# Side-chain substitutions in a nanobody designed against a FeoA domain protein

## The starting design

The starting design was a 113-residue nanobody (VHH) for which modelling found no reliable placement on its target, a FeoA domain protein from Eubacterium. All structures here were predicted, and every binding outcome was computed from their interfaces rather than measured.

Target sequence: MKKLPLSCVPIGAVGFVDCVADISSKKRLVEMGFTKKARVIPLHISPGGDPVAYFVKGVVIAVRHEDAENILVTIGEE

Starting nanobody: DVQLVESGGGLVQPGGSLRLSCAASESNFGRGNMAWYRQGPGEQRELVAVIFSDDDPDYADSVKGRFTISRDNAKNMVYLLMSNLRPEDTAVYYCNRIAGGPWGQGTQVTVSS

Residues were numbered sequentially along each chain, without an antibody numbering scheme. Each trial applied one or more binder substitutions to the incumbent, the best design up to that point.

## The three CDR loops

Trial 1 altered the binder by Tyr59Leu+Ala99Arg. Its predicted grip on the target was thereby tightened, and the variant became the incumbent. A defined pose emerged, with Arg99 in CDR3 forming a salt bridge to target Glu78 and Leu59 in CDR2 grazing target Phe55 and Gly58. Arginine supplied reach and charge that alanine lacked, but the gain could not be assigned to either substitution alone.

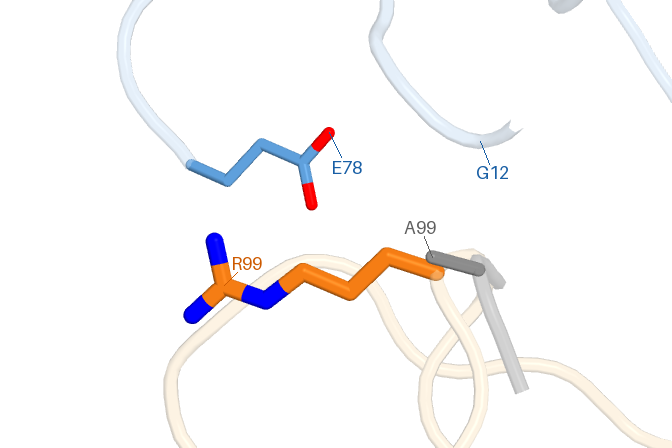
Ala99Arg beside target Gly12 and Glu78, with the earlier binder overlaid on the new pose; old side chains are gray, new ones orange and target residues blue. In every panel, a dashed line is a polar contact in that particular model; only those that persist from model to model count as bonds in the text.

In trial 2, the Gly32Lys change in CDR1 left predicted affinity essentially unaltered, and the incumbent stood. Gly32 had brushed target Glu78, whereas Lys32 made no lasting contact. An acidic neighbour was evidently not enough to hold this flexible, basic side chain in place.

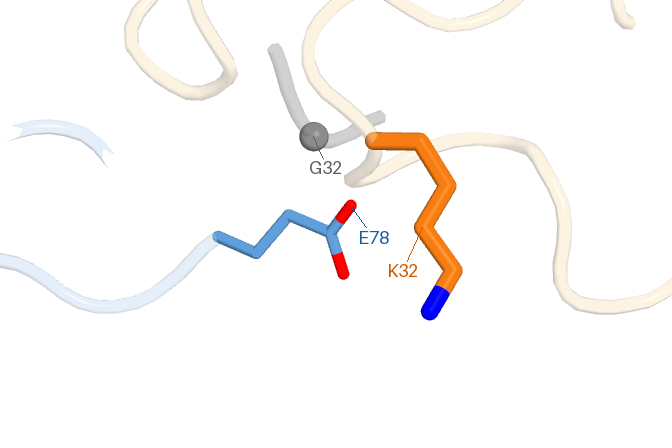
Gly32Lys shown with target Glu78.

Trial 3 assessed Asn33Phe+Phe52Trp+Leu59Asn; the variant was predicted to bind far more weakly than the incumbent and was dropped. No dependable pose remained. Asn33 in CDR1 had hydrogen-bonded to target Glu78, which a phenylalanine side chain cannot do, and Phe52 in CDR2 had rested against target Val14, Arg39 and Ile41, where tryptophan may have been too bulky. Leu59 also gave way to a polar residue, so the cause stayed unresolved.

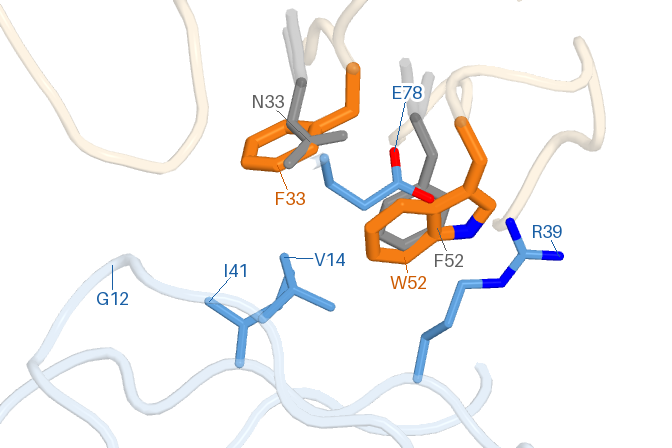
Phe52Trp and Asn33Phe with target Val14, Arg39, Ile41 and Glu78.

Trial 4 introduced Ile98Leu into CDR3. The modelled grip tightened greatly, and this variant took over as incumbent. Both isomers lay against target Gly12 and Ile41. Elsewhere, framework Asp61 gained contact with target Gly58, while binder Val50 lost contact with target Phe55. Moving the side-chain branch away from the backbone may have let the binder seat better, although the contacts alone did not explain so large a gain.

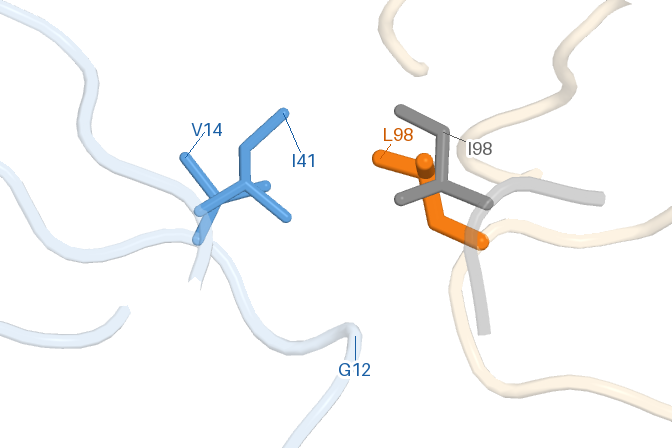
Ile98Leu with target Gly12, Val14 and Ile41.

## CDR2 and the flanking loops

In trial 5, the Asp56Gly change in CDR2 sharply decreased predicted affinity and was rejected. Asp56 had both leaned on target Arg39 and formed a salt bridge with it; with glycine, the pose became uncertain. Removing the side chain eliminated both interactions and probably made the loop more flexible, so the loss could not be attributed specifically to charge.

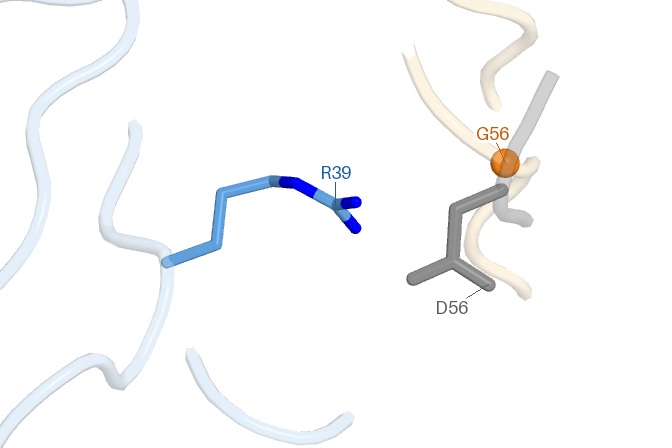
Asp56Gly with target Arg39.

Trial 6 examined Asp58Glu+Gly101Ser; the variant was expected to bind about as strongly as the incumbent, and neither substitution was retained. In CDR2, the longer Glu58 preserved the contact with target Phe55, added one with target Lys57, and hydrogen-bonded to the backbone of target Lys57 and Gly58. Binder Val50 also regained target Phe55. Position 101 in CDR3 had no stable partner either way. The extra contacts thus brought no evident net benefit.

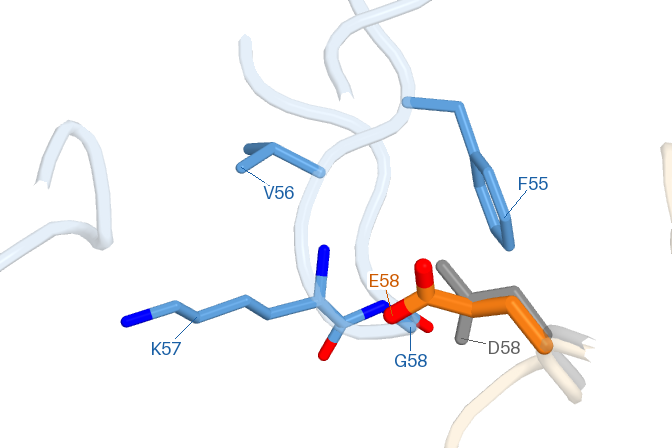
Asp58Glu with target Phe55, Val56, Lys57 and Gly58.

Trial 7 applied Gly32Lys again, now alongside Leu98. The predicted grip stayed much as it was, as did the incumbent. Gly32 had no persistent contact in this background, and Lys32 only skimmed target Glu78, while binder Arg99 picked up a hydrogen bond to the backbone of target Ile11. Both lysine trials suggested that position 32 was peripheral.

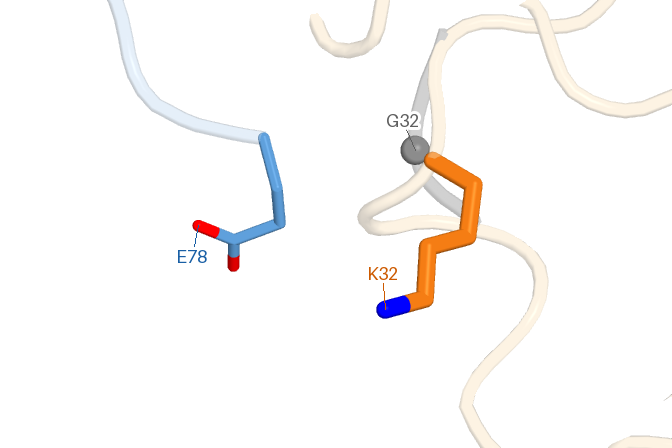
Gly32Lys in the Leu98 background, with target Glu78.

In trial 8, the Val50Asn change in CDR2 lowered computed affinity greatly and was discarded. Val50 had sat against target Ile41, and the variant could not be placed with confidence. Asparagine is similar in size but polar, and its amide would presumably have shed water without finding a hydrogen-bonding partner on this nonpolar surface.

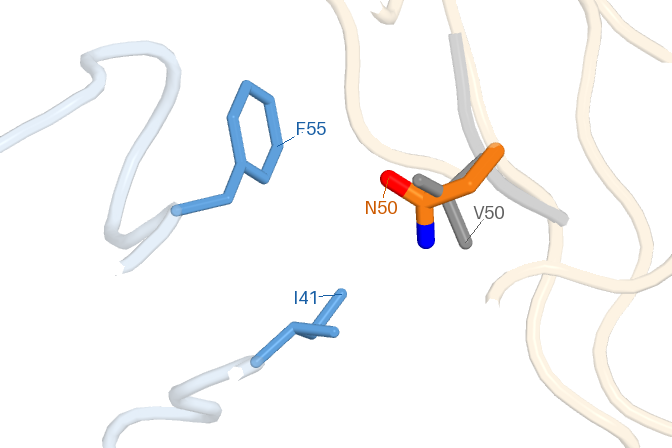
Val50Asn with target Ile41 and Phe55, the variant overlaid on the earlier design's pose.

Trial 9 assessed Gly32Ser+Pro57Thr+Arg99Gly; predicted binding was much weaker than the incumbent's, with no settled pose, and the set was not kept. Of the three original residues, only Arg99 had a steady contact, against target Gly12. Its removal was a plausible cause, but Pro57 might have shaped CDR2 without touching the target, and a contribution from Ser32 was not excluded.

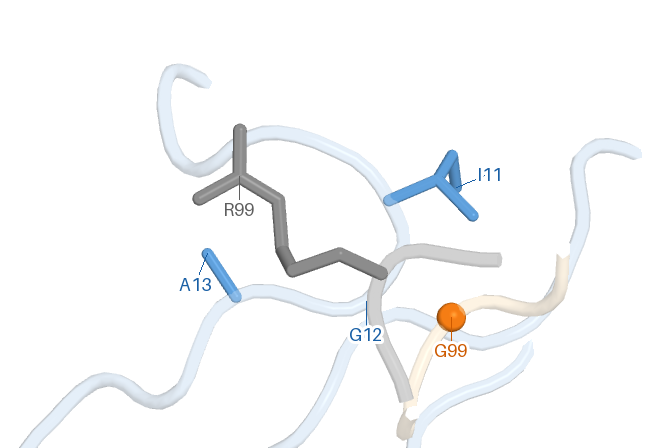
Arg99Gly with target Ile11, Gly12 and Ala13, the variant overlaid on the earlier design's pose.

## CDR3 position 98 with CDR1 and CDR2

Trial 10 altered the binder by Asp56Glu+Leu98Phe. Its modelled grip was greatly loosened, and the incumbent remained. Glu56 still lay against target Arg39 but formed no salt bridge, and Phe98 reached target Val14 in addition to Gly12 and Ile41. Binder Val50 gained target Phe55 and binder Asp58 engaged target Lys57, while binder Asp61 lost target Gly58. The larger side chains may have shifted the binder into a poorer fit despite the added contacts.

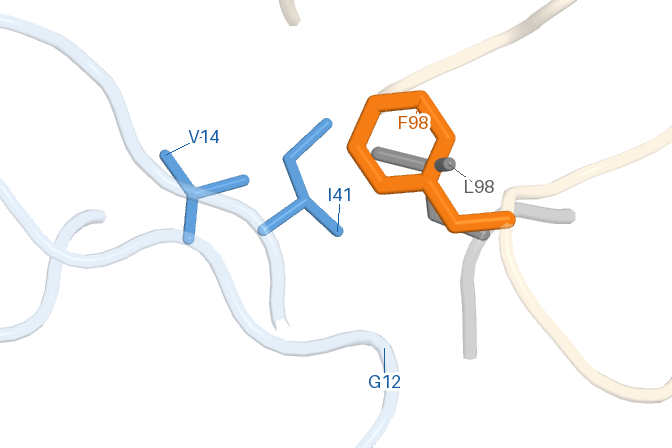
Leu98Phe with target Gly12, Val14 and Ile41.

In trial 11, the Asp58Asn+Leu98Ile change markedly reduced predicted affinity and was set aside. Asp58 had contacted target Phe55, and Leu98 target Gly12 and Ile41, but the variant had no trustworthy pose. Restoring isoleucine reversed the large gain of trial 4 and could account for much of the decline; the effect of neutralizing position 58 was not separable.

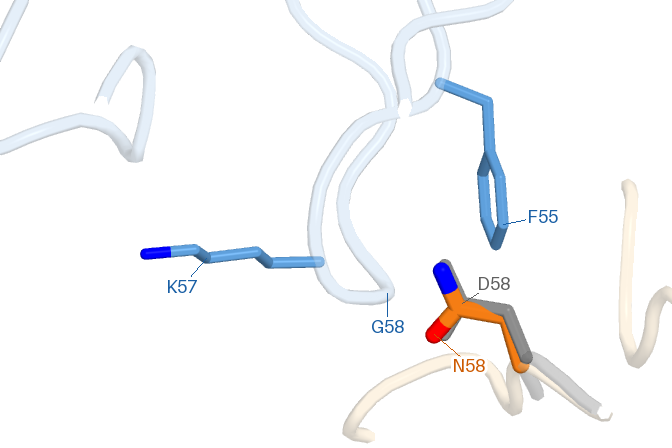
Asp58Asn with target Phe55, Lys57 and Gly58.

Trial 12 examined Asn33Asp+Leu98Arg; the variant was expected to bind far less strongly than the incumbent and was not adopted. Its placement was unresolved. Asn33 had only grazed target Val14, whereas Leu98 had covered target Gly12 and Ile41. Both substitutions brought charge to a largely nonpolar patch, where the cost of losing water was probably uncompensated.

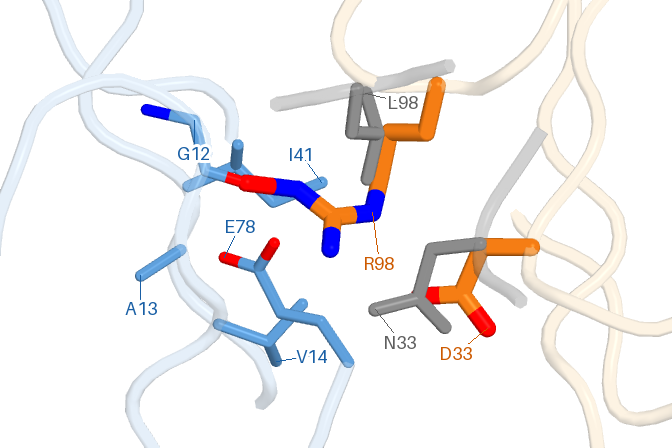
Leu98Arg and Asn33Asp with target Gly12, Val14, Ile41 and Glu78.

Trial 13 modified the binder with Asn33Ser+Asp56Asn+Leu98Phe. The predicted grip slackened greatly, no clear pose was found, and the incumbent was kept. Serine shortened a residue marginally touching target Val14, Asn56 lacked the charge for a salt bridge to target Arg39, and phenylalanine again replaced the leucine on target Gly12 and Ile41. Phe98 was shared with trial 10 and therefore suspect, but position 56 had changed both times as well.

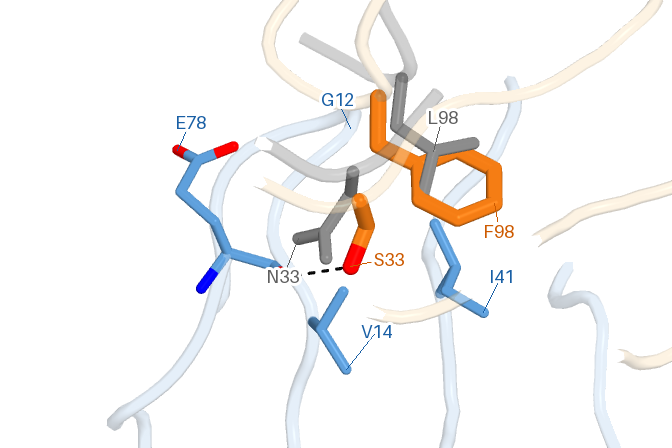
Leu98Phe and Asn33Ser with target Gly12, Val14, Ile41 and Glu78.

## The CDR2 face and its neighbours

In trial 14, the Phe52Tyr+Asp56Arg+Asp58Glu change increased predicted affinity, and all three substitutions passed into the new incumbent. Tyr52 preserved the aromatic contact with target Val14, Arg39 and Ile41. Glu58 stayed on target Phe55 and hydrogen-bonded to the backbone of target Lys57 and Gly58, while binder Lys64 lost its hydrogen bond to the backbone of target Lys57.

Arg56 lay against target Arg39, exchanging a salt bridge for neighbouring like charges. Arginine side chains can stack, and the acidic binder Asp54 may have offset the repulsion. The salt bridge at position 56 was therefore dispensable in this combination, but no single substitution could be credited, and Glu58 had brought no gain when paired with Ser101.

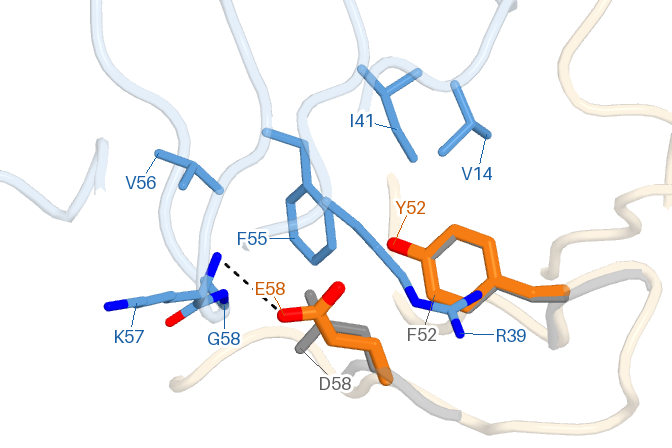
Phe52Tyr and Asp58Glu with target Val14, Arg39, Ile41, Phe55, Lys57 and Gly58.

Trial 15 assessed Asp54Gln in CDR2; the variant was predicted to bind far more weakly than the incumbent and was rejected. Asp54 had formed a salt bridge with target Arg39, whereas the neutral Gln54 made no sustained contact. This isolated substitution pointed to a need for the carboxylate, perhaps heightened by having binder Arg56 close to the same target arginine.

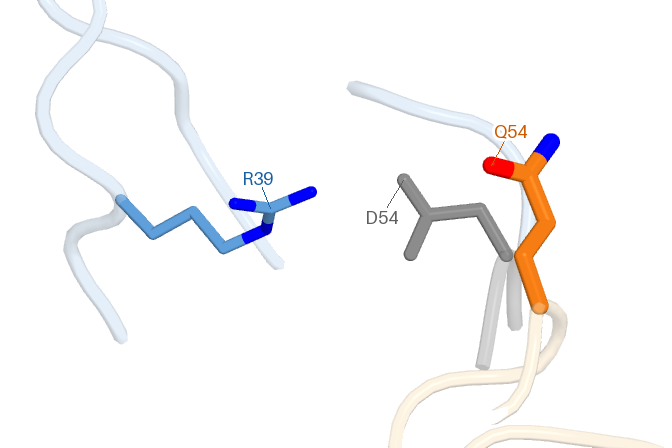
Asp54Gln with target Arg39.

Trial 16 altered the binder by Val50Ile. The computed grip was loosened, and valine was retained. In this background Val50 lay against target Phe55, and Ile50 did the same, so the contacts did not explain the decline. The extra carbon may have crowded a snug site. Together with trial 8, this suggested a preference for a side chain both small and nonpolar.

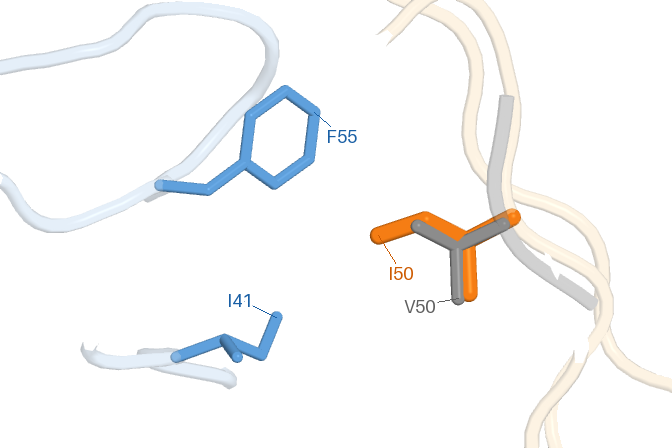
Val50Ile with target Ile41 and Phe55.

In trial 17, the Val50Ile+Leu59His+Leu98Ala change steeply decreased predicted affinity and was not carried forward. The pose became indeterminate. Ile50, facing target Phe55, had been unfavourable alone, but less severely. Alanine probably left target Gly12 and Ile41 poorly covered, although histidine in place of Leu59, which lightly touched target Phe55 and Gly58, could also have contributed.

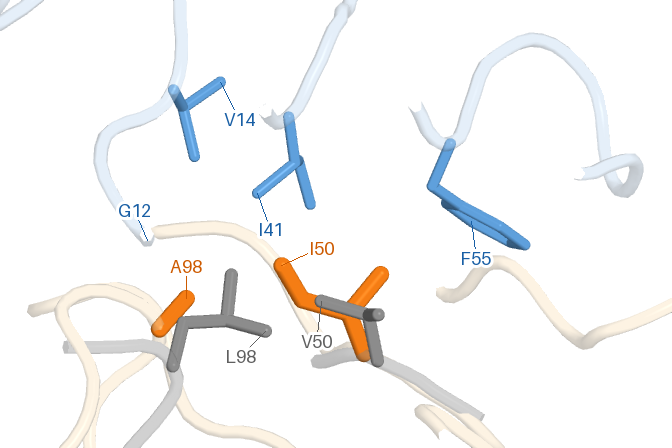
Leu98Ala and Val50Ile with target Gly12, Val14, Ile41 and Phe55.

Trial 18 examined Tyr52Lys; the variant was expected to bind much less strongly than the incumbent and was discarded. Tyr52 had spanned target Val14, Arg39 and Ile41, and with lysine no convincing pose was obtained. A flexible, charged chain probably could not replace the flat ring, and it would have added positive charge near target Arg39.

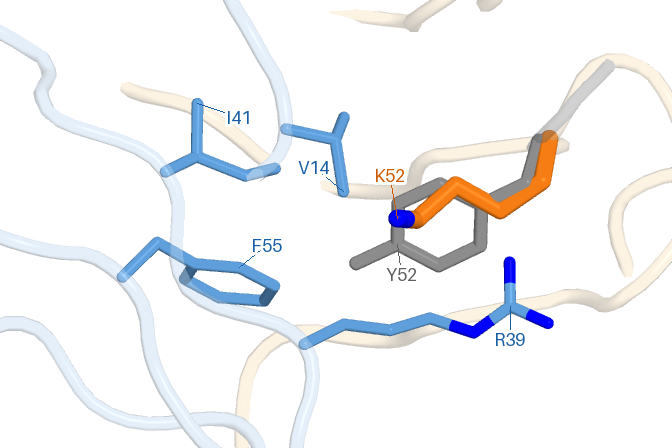
Tyr52Lys with target Val14, Arg39, Ile41 and Phe55, the variant overlaid on the earlier design's pose.

Trial 19 modified the binder with Asn33Met+Arg56Glu+Arg99Tyr. Its predicted grip was greatly weakened, its placement became uncertain, and the incumbent stood. The substitutions removed the light contact of Asn33 with target Val14, that of Arg56 with target Arg39, and that of Arg99 with target Gly12. Offering target Arg39 an opposite charge did not rescue the combination, in which individual effects could not be distinguished.

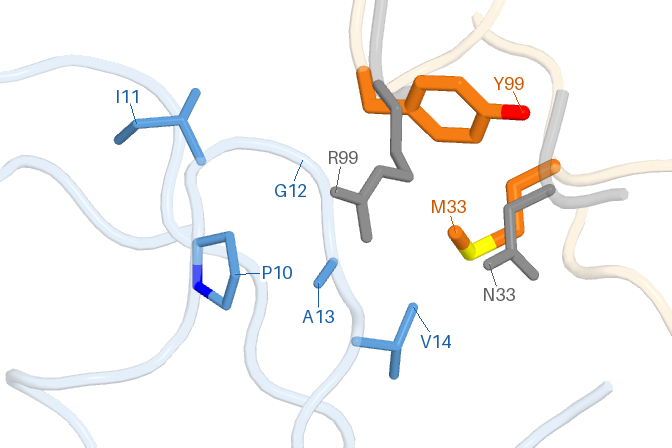
Arg99Tyr and Asn33Met with target Pro10, Ile11, Gly12, Ala13 and Val14.

## The assembled interface

The best design came from trial 14 and carried Phe52Tyr+Asp56Arg+Asp58Glu+Tyr59Leu+Ile98Leu+Ala99Arg. It was predicted to bind far more strongly than the starting nanobody, with a confidently modelled interface.

Final nanobody: DVQLVESGGGLVQPGGSLRLSCAASESNFGRGNMAWYRQGPGEQRELVAVIYSDDRPELADSVKGRFTISRDNAKNMVYLLMSNLRPEDTAVYYCNRLRGGPWGQGTQVTVSS

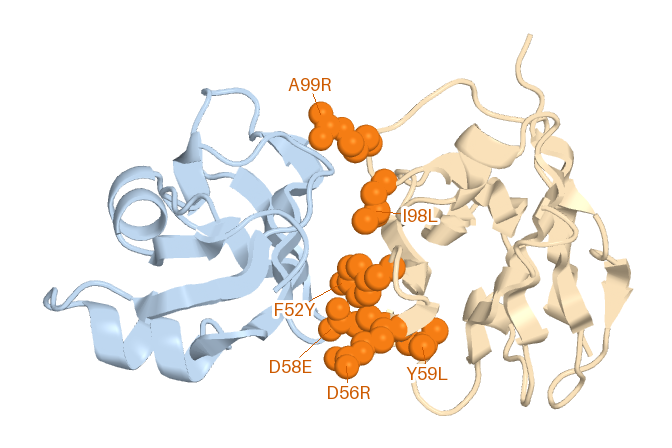
The final complex, with the target pale blue, the binder pale orange and side chains that differ from the start as orange spheres.

The predictions favoured shape-matched nonpolar cover for the target's strands and adjoining loops: leucine at binder position 98 over target Gly12 and Ile41, valine at 50 against target Phe55, and phenylalanine or tyrosine at 52 across target Val14, Arg39 and Ile41. Framework Leu47 extended this cover to target Leu43 and Phe55, and framework Asp61 contacted target Gly58 and Val59, with a backbone-to-backbone hydrogen bond to the former. Neither framework position was varied.

Among polar residues, the models favoured binder Asp54 as the salt-bridge partner of target Arg39. Position 56 appeared to need a side chain against that arginine, with aspartate and arginine each serving in its own background. Glu58 reached the backbone of target Lys57 and Gly58, and Arg99 lay on target Gly12, though neither had a benefit shown in isolation.

The predictions disfavoured asparagine or isoleucine at 50, lysine at 52, glutamine at 54, glycine at 56 and isoleucine at 98. Aromatic, charged or very small residues at 98 also fared poorly, though only in combinations. Overall, close fit at a few positions was favoured over simply adding contacts or opposite charges.